How a nanobody binds a cyanobacterial hydroxyacylglutathione hydrolase, one mutation at a time

The surface this nanobody covers is a mostly greasy patch on the target, hydroxyacylglutathione hydrolase from Cyanobacteriota. Strands supply much of it, with loops and a helix around the edge. The enzyme is best known for the second step of the glyoxalase pathway, and the sequence here may be only one domain of it. All structures and outcomes below are computed; nobody has checked any of them at the bench.

Target sequence: MEIERLNALSDNYIFLLYDRAQKIAAVVDPAEPEPVFRRLEALQVDLVAIFNTHHHGDHVGANQALINRYPHLCVYGERRIAVAFRGSSCF
Starting binder sequence: QVQLQESGGGLVQPGGSLRLSCAASGSDSSTYGQGWYRQAPGKQRELVAAITSSGNTMYADSVKGRFTISRDNAKNTVYLQMNSLKPEDTAVYYCTAFTAREFQRYWGQGTQVTVSS

The two are predicted to dock like this:
């Protein structure tokens, strides 16, 4: 499993966890969806999870954009965050 | 370690129904998401349906209204009820699960569904 920090316009760090043999990825605290889309496309991997480590109200748009593109993914995090994303929540 | 065992595939006429089962062993199903993919000859494997541990579901547009995914947590088994089957549903159907703790995706061996007229 590899860990990569994605460049974002905000002050928030986005981390991509990736496994090339399985061709899967998960993203940590995605503040913006476009850096994530670009890197997933370049790596040719499936996004299967979002990990939200703390509540950010302004990340709801990015989470929803990722869920729309990868509707099978699970969202993990605190229960407060999980309630915000009920369509794909795994909590 | 999760092992997935599919069953319920077979030959059916158009308009018929099948129910696929995916029994999981080795882990609590409440900790991972599960789903069904299918692969027709010469085509890429595609997502059919998925269910989260909380019971939320999603479906590919091509199967909405015809297929239903469900889970029995007591049996660690996920089902795909396939109604109004069409020849284009012919494929090998694969059960899959992802566990966040292990960062691991698991696949079943596949079960053949053939819809012929």
């Amino acid at each position: 499993m590899e860990i990569e920090r994605l460049n974002a316009l905000s002050d928030n760090y986005i981390f991509l966890l990736y496994d090339r043999a399985q061709k899967i990825a998960a993203v940590v605290d995605p503040a913006e969806p476009e850096p994530v889309f670009r890197r997933l496309e370049a790596l040719q991997v499936d996004l299967v999870a979002i990990f939200n480590t703390h509540h950010h109200g302004d990340h709801v748009g990015a989470n929803q954009a990722l869920i729309n593109r990868y509707p099978h993914l699970c969202v993990y995090g605190e229960r407060r965050i999980a309630v915000a994303f009920r369509g794909s929540s795994c909590f | 370690q999760v092992q997935l065992q599919e069953s319920g595939g077979g030959l059916v006429q158009p308009g018929g129904s099948l129910r696929l089962s995916c029994a999981a062993s080795g882990s609590d199903s409440s900790t991972y998401g599960q789903g069904w993919y299918r692969q027709a000859p010469g085509k890429q494997r595609e997502l059919v349906a998925a269910i989260t541990s909380s019971g939320n579901t999603m479906y590919a547009d091509s199967v909405k209204g015809r297929f239903t995914i469900s889970r029995d947590n007591a049996k660690n088994t996920v089902y795909l009820q396939m109604n109004s089957l069409k020849p284009e549903d012919t494929a090998v159907y694969y059960c899959t699960a992802f566990t966040a703790r292990e960062f691991q995706r698991y696949w079943g061996q596949g079960t053949q569904v053939t819809v012929s007229s």

Numbering runs sequentially along each chain, so the nanobody numbers are not Kabat or IMGT numbers. In the starting model, the binder's third CDR loop did most of the work. Its F103 sat among the target's M1, L17, Y18, D19, I24, A25 and A26, with a backbone hydrogen bond to Q22. Next to it, Q104 hydrogen-bonded to Q22, and R105 packed on I24, made a salt bridge with D46 and added another backbone hydrogen bond to Q22. F98 packed on I24, V48 and A49, and A100 on F51 and Y76. On the other side, the binder's L47 (framework) and A50 (CDR2) packed on the target's H72, and M58 (CDR2) on P71. Each trial below is compared with the reference, meaning the best design so far.

Trial 1 changed three neighbors in CDR3: F103V, Q104T and R105M. Benchmarked against the reference, the triple variant was predicted to rank lower for binding. The model settled into a different pose, where V103 touched only the target's C90, T104 grazed F51 and Y76, and M105 packed on F51 and T53. The whole Q22 hydrogen-bond cluster and the salt bridge to D46 were gone. Valine is much smaller than phenylalanine, which may have left the pocket underfilled, but the three mutations can't be separated. The starting design stayed the reference.

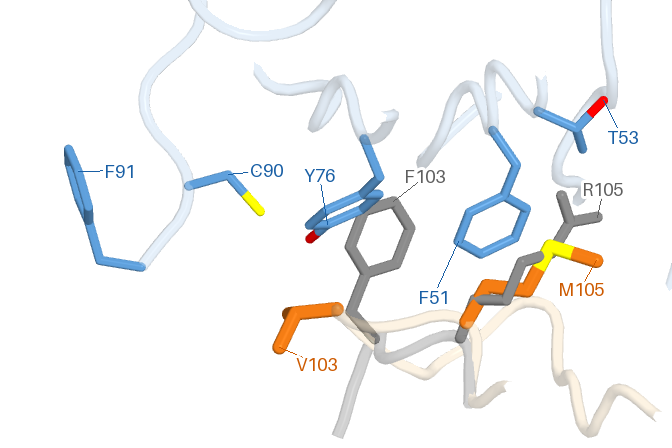
Close-up of F103V and R105M, with the old side chains in gray, the new ones in orange and the target's F51, T53, Y76, C90 and F91 in blue. Throughout, dashed lines are the polar contacts of just the one model drawn; the text follows the consensus of the predictions, so the two can differ.

Trial 2 was a single CDR2 mutation, N56V. Binding to the target was what was examined for the N56V variant, and the predicted result was a loss relative to the reference. N56 had no steady contact with the target, and V56 only brushed G87. Elsewhere the binder's Y37 gained a hydrogen bond to H72 and L47 gained packing on P71, so the contacts don't explain the drop. The reference was unchanged.

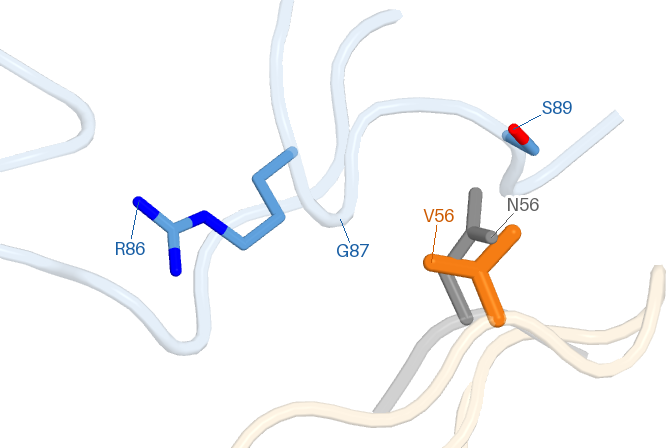
Close-up of N56V beside the target's R86, G87 and S89.

Trial 3 was F98A, in CDR3. Should the binder carry F98A, its affinity for the target was predicted to fall sharply. F98 had packed on the target's I24, V48 and A49. The variant's pose was too uncertain to read any contacts from A98. The likely reason is size: alanine has almost nothing to offer a hydrophobic patch that a phenylalanine ring had been covering. The reference stayed put.

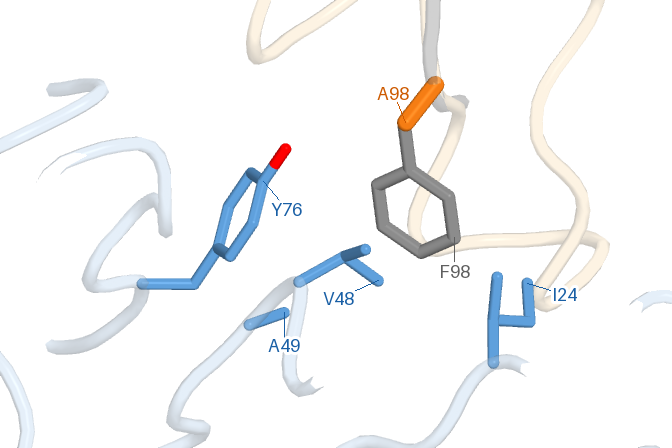
Close-up of F98A, the variant laid onto the earlier design's pose, with the target's I24, V48, A49 and Y76.

Trial 4 went back to CDR2 position 56 with N56R. Benchmarked against the reference, the N56R variant was predicted to rank higher for binding. Where N56 had made no steady contact, the R56 side chain hydrogen-bonded to the backbone of the target's P71 and L73. Arginine is long and rich in hydrogen-bonding groups, which probably let it use a loop that asparagine had left alone. N56R was carried forward, making this the new reference.

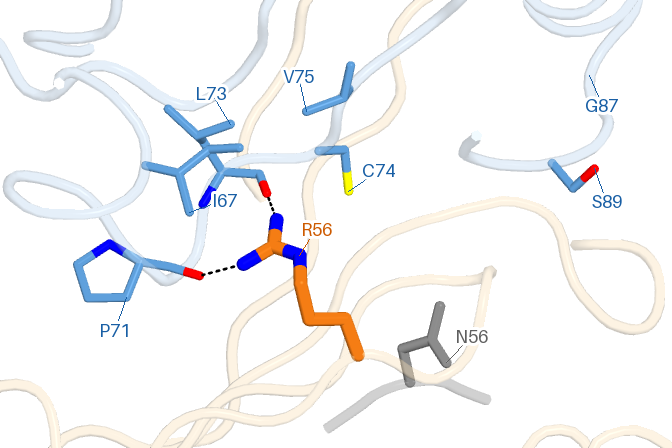
Close-up of N56R with the target's I67, P71, L73, C74, V75, G87 and S89.

Trial 5 combined two CDR2 mutations, A50S and S53K, with F103M in CDR3. Binding to the target was what was examined for this triple variant, and the predicted result was a large loss relative to the reference. Before, A50 packed on the target's H72, the S53 side chain hydrogen-bonded to the backbone of C90, and F103 filled its pocket around I24. The model gave no trustworthy placement for the new side chains, so the blame can't be assigned to any one of them. The N56R design remained the reference.

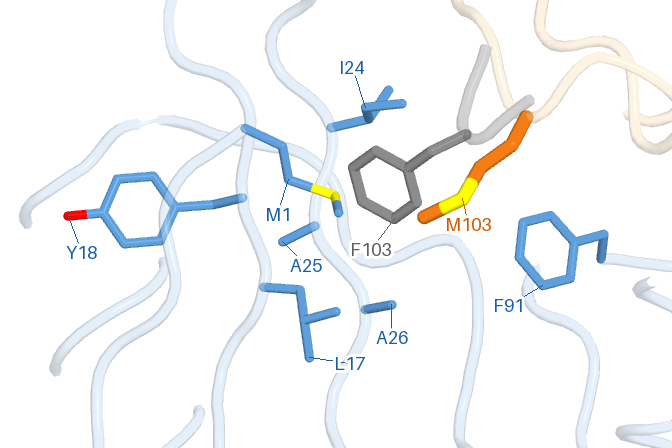
Close-up of F103M with the target's M1, L17, Y18, I24, A25, A26 and F91.

Trial 6 was R56K, in CDR2. Should the binder carry R56K, its affinity for the target was predicted to fall. The pose shifted, and K56 held no steady contact in place of arginine's hydrogen bonds to the backbone of P71 and L73. Both side chains are positively charged, so charge alone doesn't seem to be what arginine contributed. Its larger hydrogen-bonding group is the likelier difference. R56 stayed in the reference.

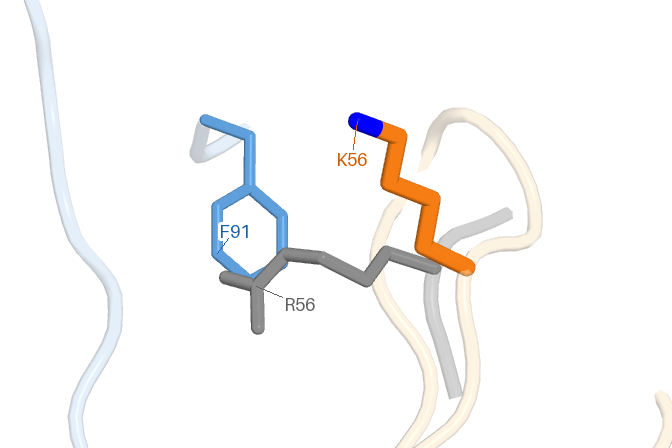
Close-up of R56K, the old binder laid onto the new pose, with the target's F91.

Trial 7 brought together Y32F in CDR1 with R56Y and M58K in CDR2. Benchmarked against the reference, the triple variant was predicted to rank far lower for binding. Y32 had only grazed the target's S88 and C90, while R56 held the P71 and L73 backbone and M58 packed on P71. No reliable pose came out for the variant. Swapping greasy methionine for charged lysine against a proline may have hurt, but the trial doesn't isolate it. The reference was kept.

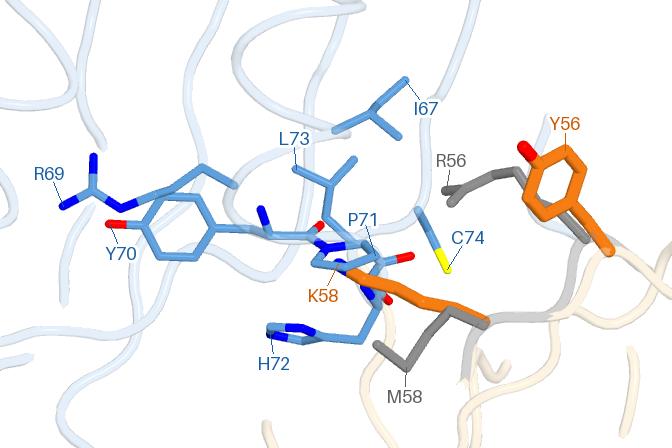
Close-up of R56Y and M58K, the variant laid onto the earlier design's pose, with the target's I67, R69, Y70, P71, H72, L73 and C74.

Trial 8 tested T52F and R56I in CDR2 together with A100L in CDR3. Binding to the target was what was examined for this variant, and the predicted result was a large loss relative to the reference. T52 had packed on the target's C74, and A100 on F51 and Y76. Both became much bulkier, while isoleucine can't make arginine's side-chain hydrogen bonds. Any of these could matter, and with the variant's pose unreliable, the model can't say which. The reference didn't move.

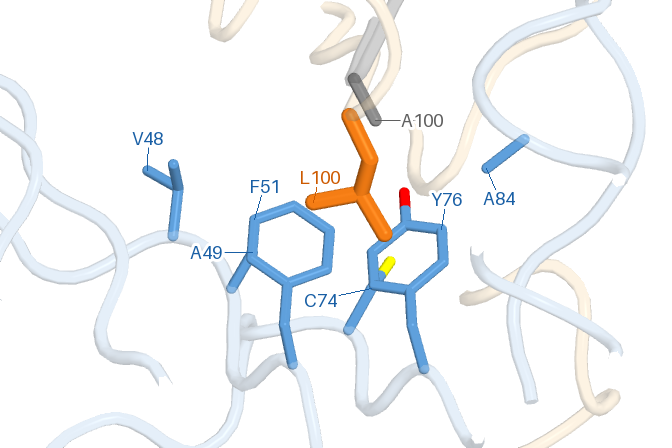
Close-up of A100L, the variant laid onto the earlier design's pose, with the target's V48, A49, F51, C74, Y76 and A84.

Trial 9 was R105K, in CDR3. Should the binder carry R105K, its affinity for the target was predicted to hold about steady. K105 kept the backbone hydrogen bond to Q22 and the packing on I24, but the salt bridge with the target's D46 no longer appeared. That suggests the salt bridge added little to the prediction. With no gain, R105 stayed.

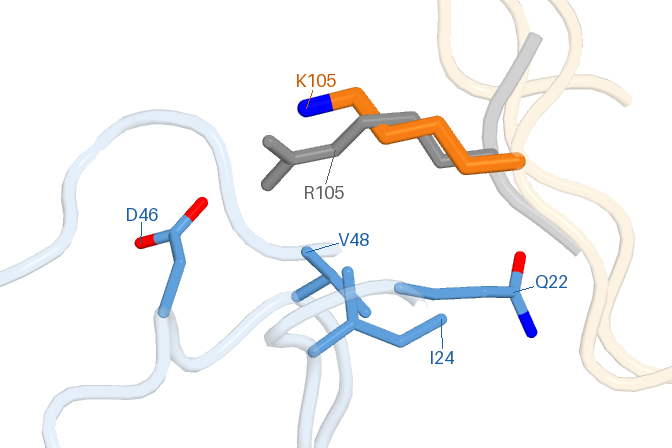
Close-up of R105K with the target's Q22, I24, D46 and V48.

Trial 10 combined S30H in CDR1 with R101Y and F103W in CDR3. Benchmarked against the reference, the triple variant was predicted to rank far lower for binding. S30 had merely grazed the target's S88 and S89, R101 packed on F85, and F103 was buried among M1, L17, Y18, D19, I24, A25 and A26. The variant's contacts couldn't be read with confidence. Tryptophan is larger than phenylalanine and may not have fitted that pocket, though the other two mutations could share the blame. The reference was unchanged.

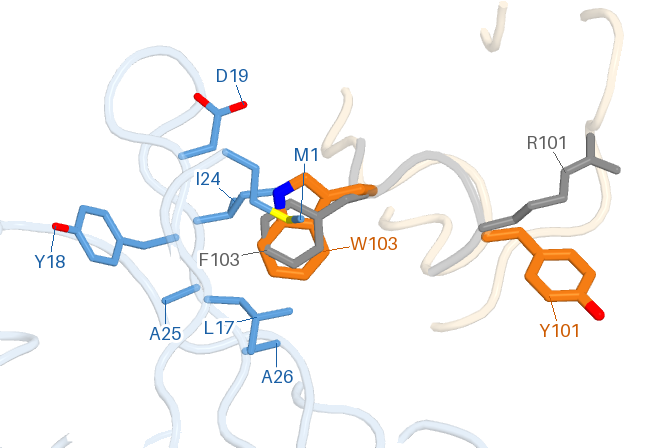
Close-up of F103W and R101Y with the target's M1, L17, Y18, D19, I24, A25 and A26.

Trial 11 was a single CDR1 mutation, Y32E. Binding to the target was what was examined for the Y32E variant, and the predicted result was a gain over the reference. Y32 had only skimmed S88 and C90, whereas E32 hydrogen-bonded to the target's Y76 and packed on it. F98 also picked up packing on A49. A plausible reading is that a polar side chain found a polar partner in the tyrosine. Y32E joined N56R in the new reference.

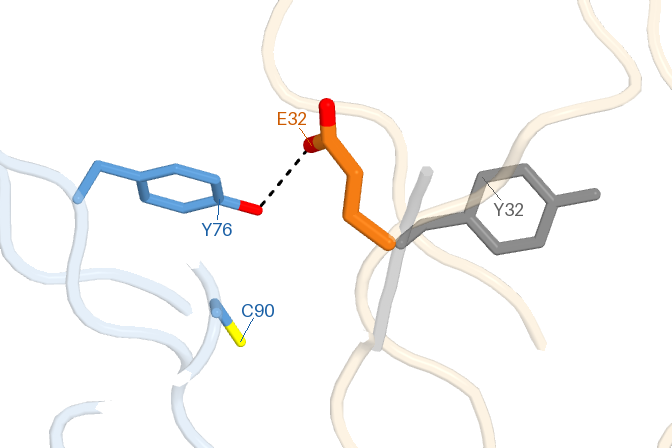
Close-up of Y32E with the target's Y76 and C90.

Trial 12 was S53H, in CDR2. Should the binder carry S53H, its affinity for the target was predicted to stay about the same. The S53 side chain had hydrogen-bonded to the backbone of C90. H53 instead packed on the target's C74, V75 and Y76 and hydrogen-bonded to the backbone of V75. At the same time the binder's R101 came close to the target's R86, and that repulsion between like charges may have offset the new contacts. S53 was retained.

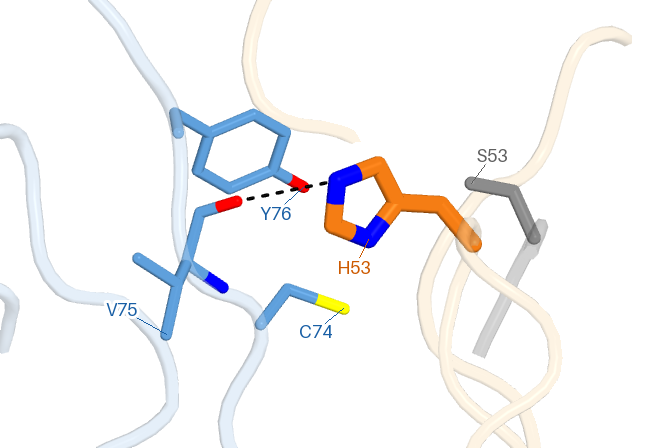
Close-up of S53H, the old binder laid onto the new pose, with the target's C74, V75 and Y76.

Trial 13 repeated R105K, now in the background carrying E32 and R56. Benchmarked against the reference, the R105K variant was predicted to rank about equally for binding. As before, K105 kept the backbone hydrogen bond to Q22 and the packing on I24 while the salt bridge to the target's D46 dropped out. The same answer in two backgrounds strengthens the inference that this salt bridge counts for little here. R105 was kept.

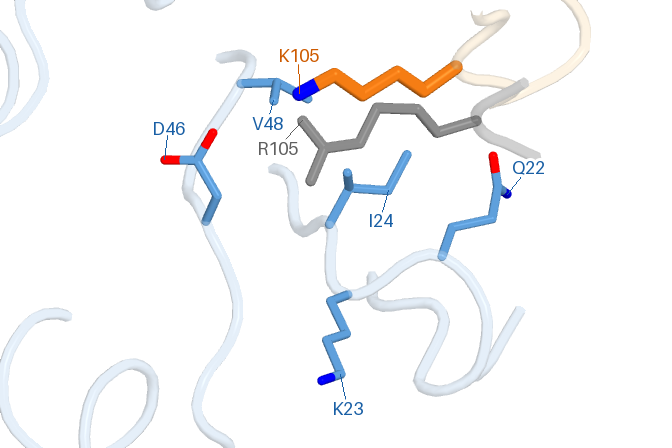
Close-up of R105K with the target's Q22, K23, I24, D46 and V48.

Trial 14 made one mutation in each CDR: E32M, S53V and A100P. Binding to the target was what was examined for this triple variant, and the predicted result was a gain over the reference. M32 gave up the hydrogen bond and only skimmed Y76. V53 packed on the target's C74, Y76 and R80 in place of the serine's hydrogen bond to C90, and P100 added F85 to the F51 and Y76 packing A100 already had. T31 in CDR1 gained a backbone hydrogen bond to Y76 and packing on A84. The extra nonpolar contact probably outweighed the lost polar ones, but the mutations' shares are unknown. All three were carried forward.

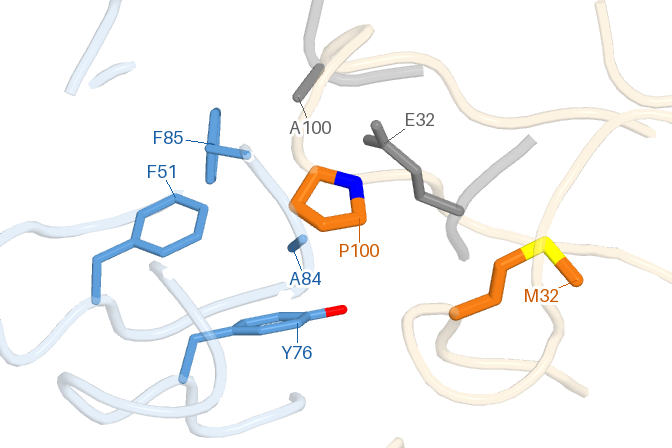
Close-up of A100P and E32M with the target's F51, Y76, A84 and F85.

Trial 15 changed three CDR3 positions: F98Y, R101N and R105N. Should the binder carry all three, its affinity for the target was predicted to fall sharply. The pose was a different one. Y98 packed on the target's L9, S10 and A31, N101 had no steady contact, and N105 just touched the target's A31 and E32. Lost were F98's patch, R101's packing on F85 and side-chain hydrogen bond to the backbone of R86, and R105's contacts. Asparagine is shorter than arginine and uncharged, which may have contributed. The reference held.

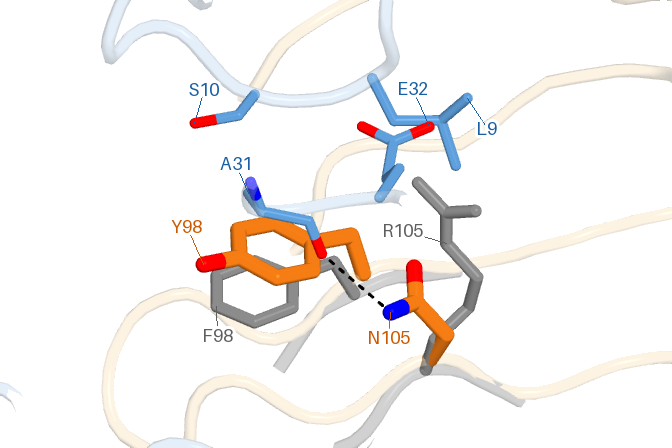
Close-up of F98Y and R105N, the old binder laid onto the new pose, with the target's L9, S10, A31 and E32.

Trial 16 paired T31E and G33K in CDR1 with R56Y in CDR2. Benchmarked against the reference, the triple variant was predicted to rank far lower for binding. T31 had been packing on the target's V83 and A84 besides its backbone hydrogen bond to Y76, G33 sat lightly against C74 and Y76, and R56 held the P71 and L73 backbone. The variant had no dependable pose. Placing charged side chains at two spots near nonpolar residues is a likely problem, but R56Y came along too. The reference was kept.

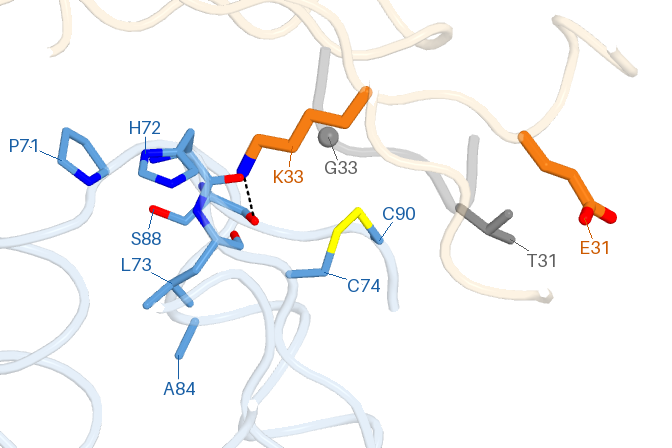
Close-up of G33K and T31E with the target's P71, H72, L73, C74, A84, S88 and C90.

Trial 17 was T52N, in CDR2. Binding to the target was what was examined for the T52N variant, and the predicted result was a large loss relative to the reference. The pose shifted, and residue 52 moved from packing on the target's C74 to packing on H72. V53 gained contact with C90, but T31 lost its hydrogen bond to Y76 and its packing on A84, and L47 lost H72. Asparagine is more polar than threonine, which may suit the C74 spot less well. T52 stayed.

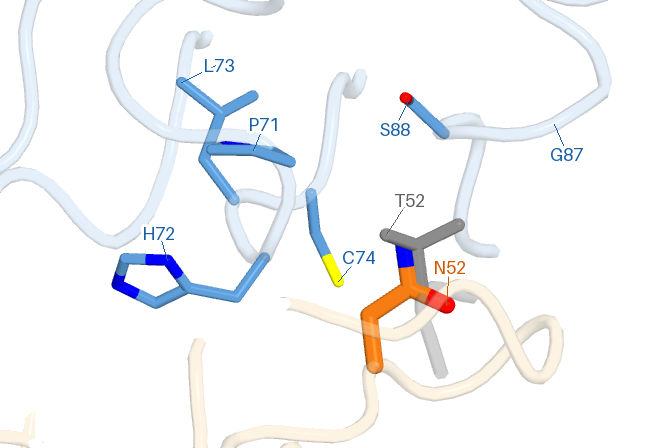
Close-up of T52N with the target's P71, H72, L73, C74, G87 and S88.

The best design overall was therefore the one from trial 14. It differs from the start by Y32M, N56R, S53V and A100P, and was predicted to bind far better than the starting design, with a confidently modelled interface.

Final binder sequence: QVQLQESGGGLVQPGGSLRLSCAASGSDSSTMGQGWYRQAPGKQRELVAAITVSGRTMYADSVKGRFTISRDNAKNTVYLQMNSLKPEDTAVYYCTAFTPREFQRYWGQGTQVTVSS

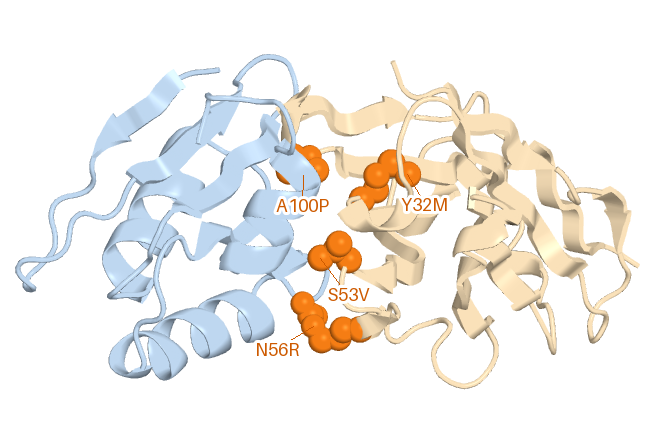
The whole final complex, with the target in pale blue, the binder in pale orange and the side chains that differ from the start as orange spheres.

What the predictions favor on this target is an aromatic, well-packed CDR3 with supporting contacts from the other loops. F98 has the clearest case, since cutting it to alanine alone was costly; it covers I24, V48 and A49. F103 fills the pocket around L17, I24 and A25, and every variant with valine, methionine or tryptophan there did worse, though always alongside other mutations. At 105, a long positive side chain is enough: lysine matched arginine twice, while methionine and asparagine appeared only in losing combinations.

In CDR2, position 56 favors arginine, which reaches the backbone of P71 and L73. Lysine fell short of it, valine did worse than the original asparagine, and tyrosine and isoleucine were tested only in company. Position 52 is best left as threonine against C74. Small nonpolar residues at 53 and 100 look good near C74, Y76 and F85, but valine and proline arrived together with M32, so their separate value is unproven. Position 32 is more forgiving: glutamate helped by itself, and methionine worked as part of a set.

The things to avoid are shrinking F98, giving up R56 and disturbing T52. Be wary too of adding charge at 31, 33 or 58, where the only evidence comes from combined mutations.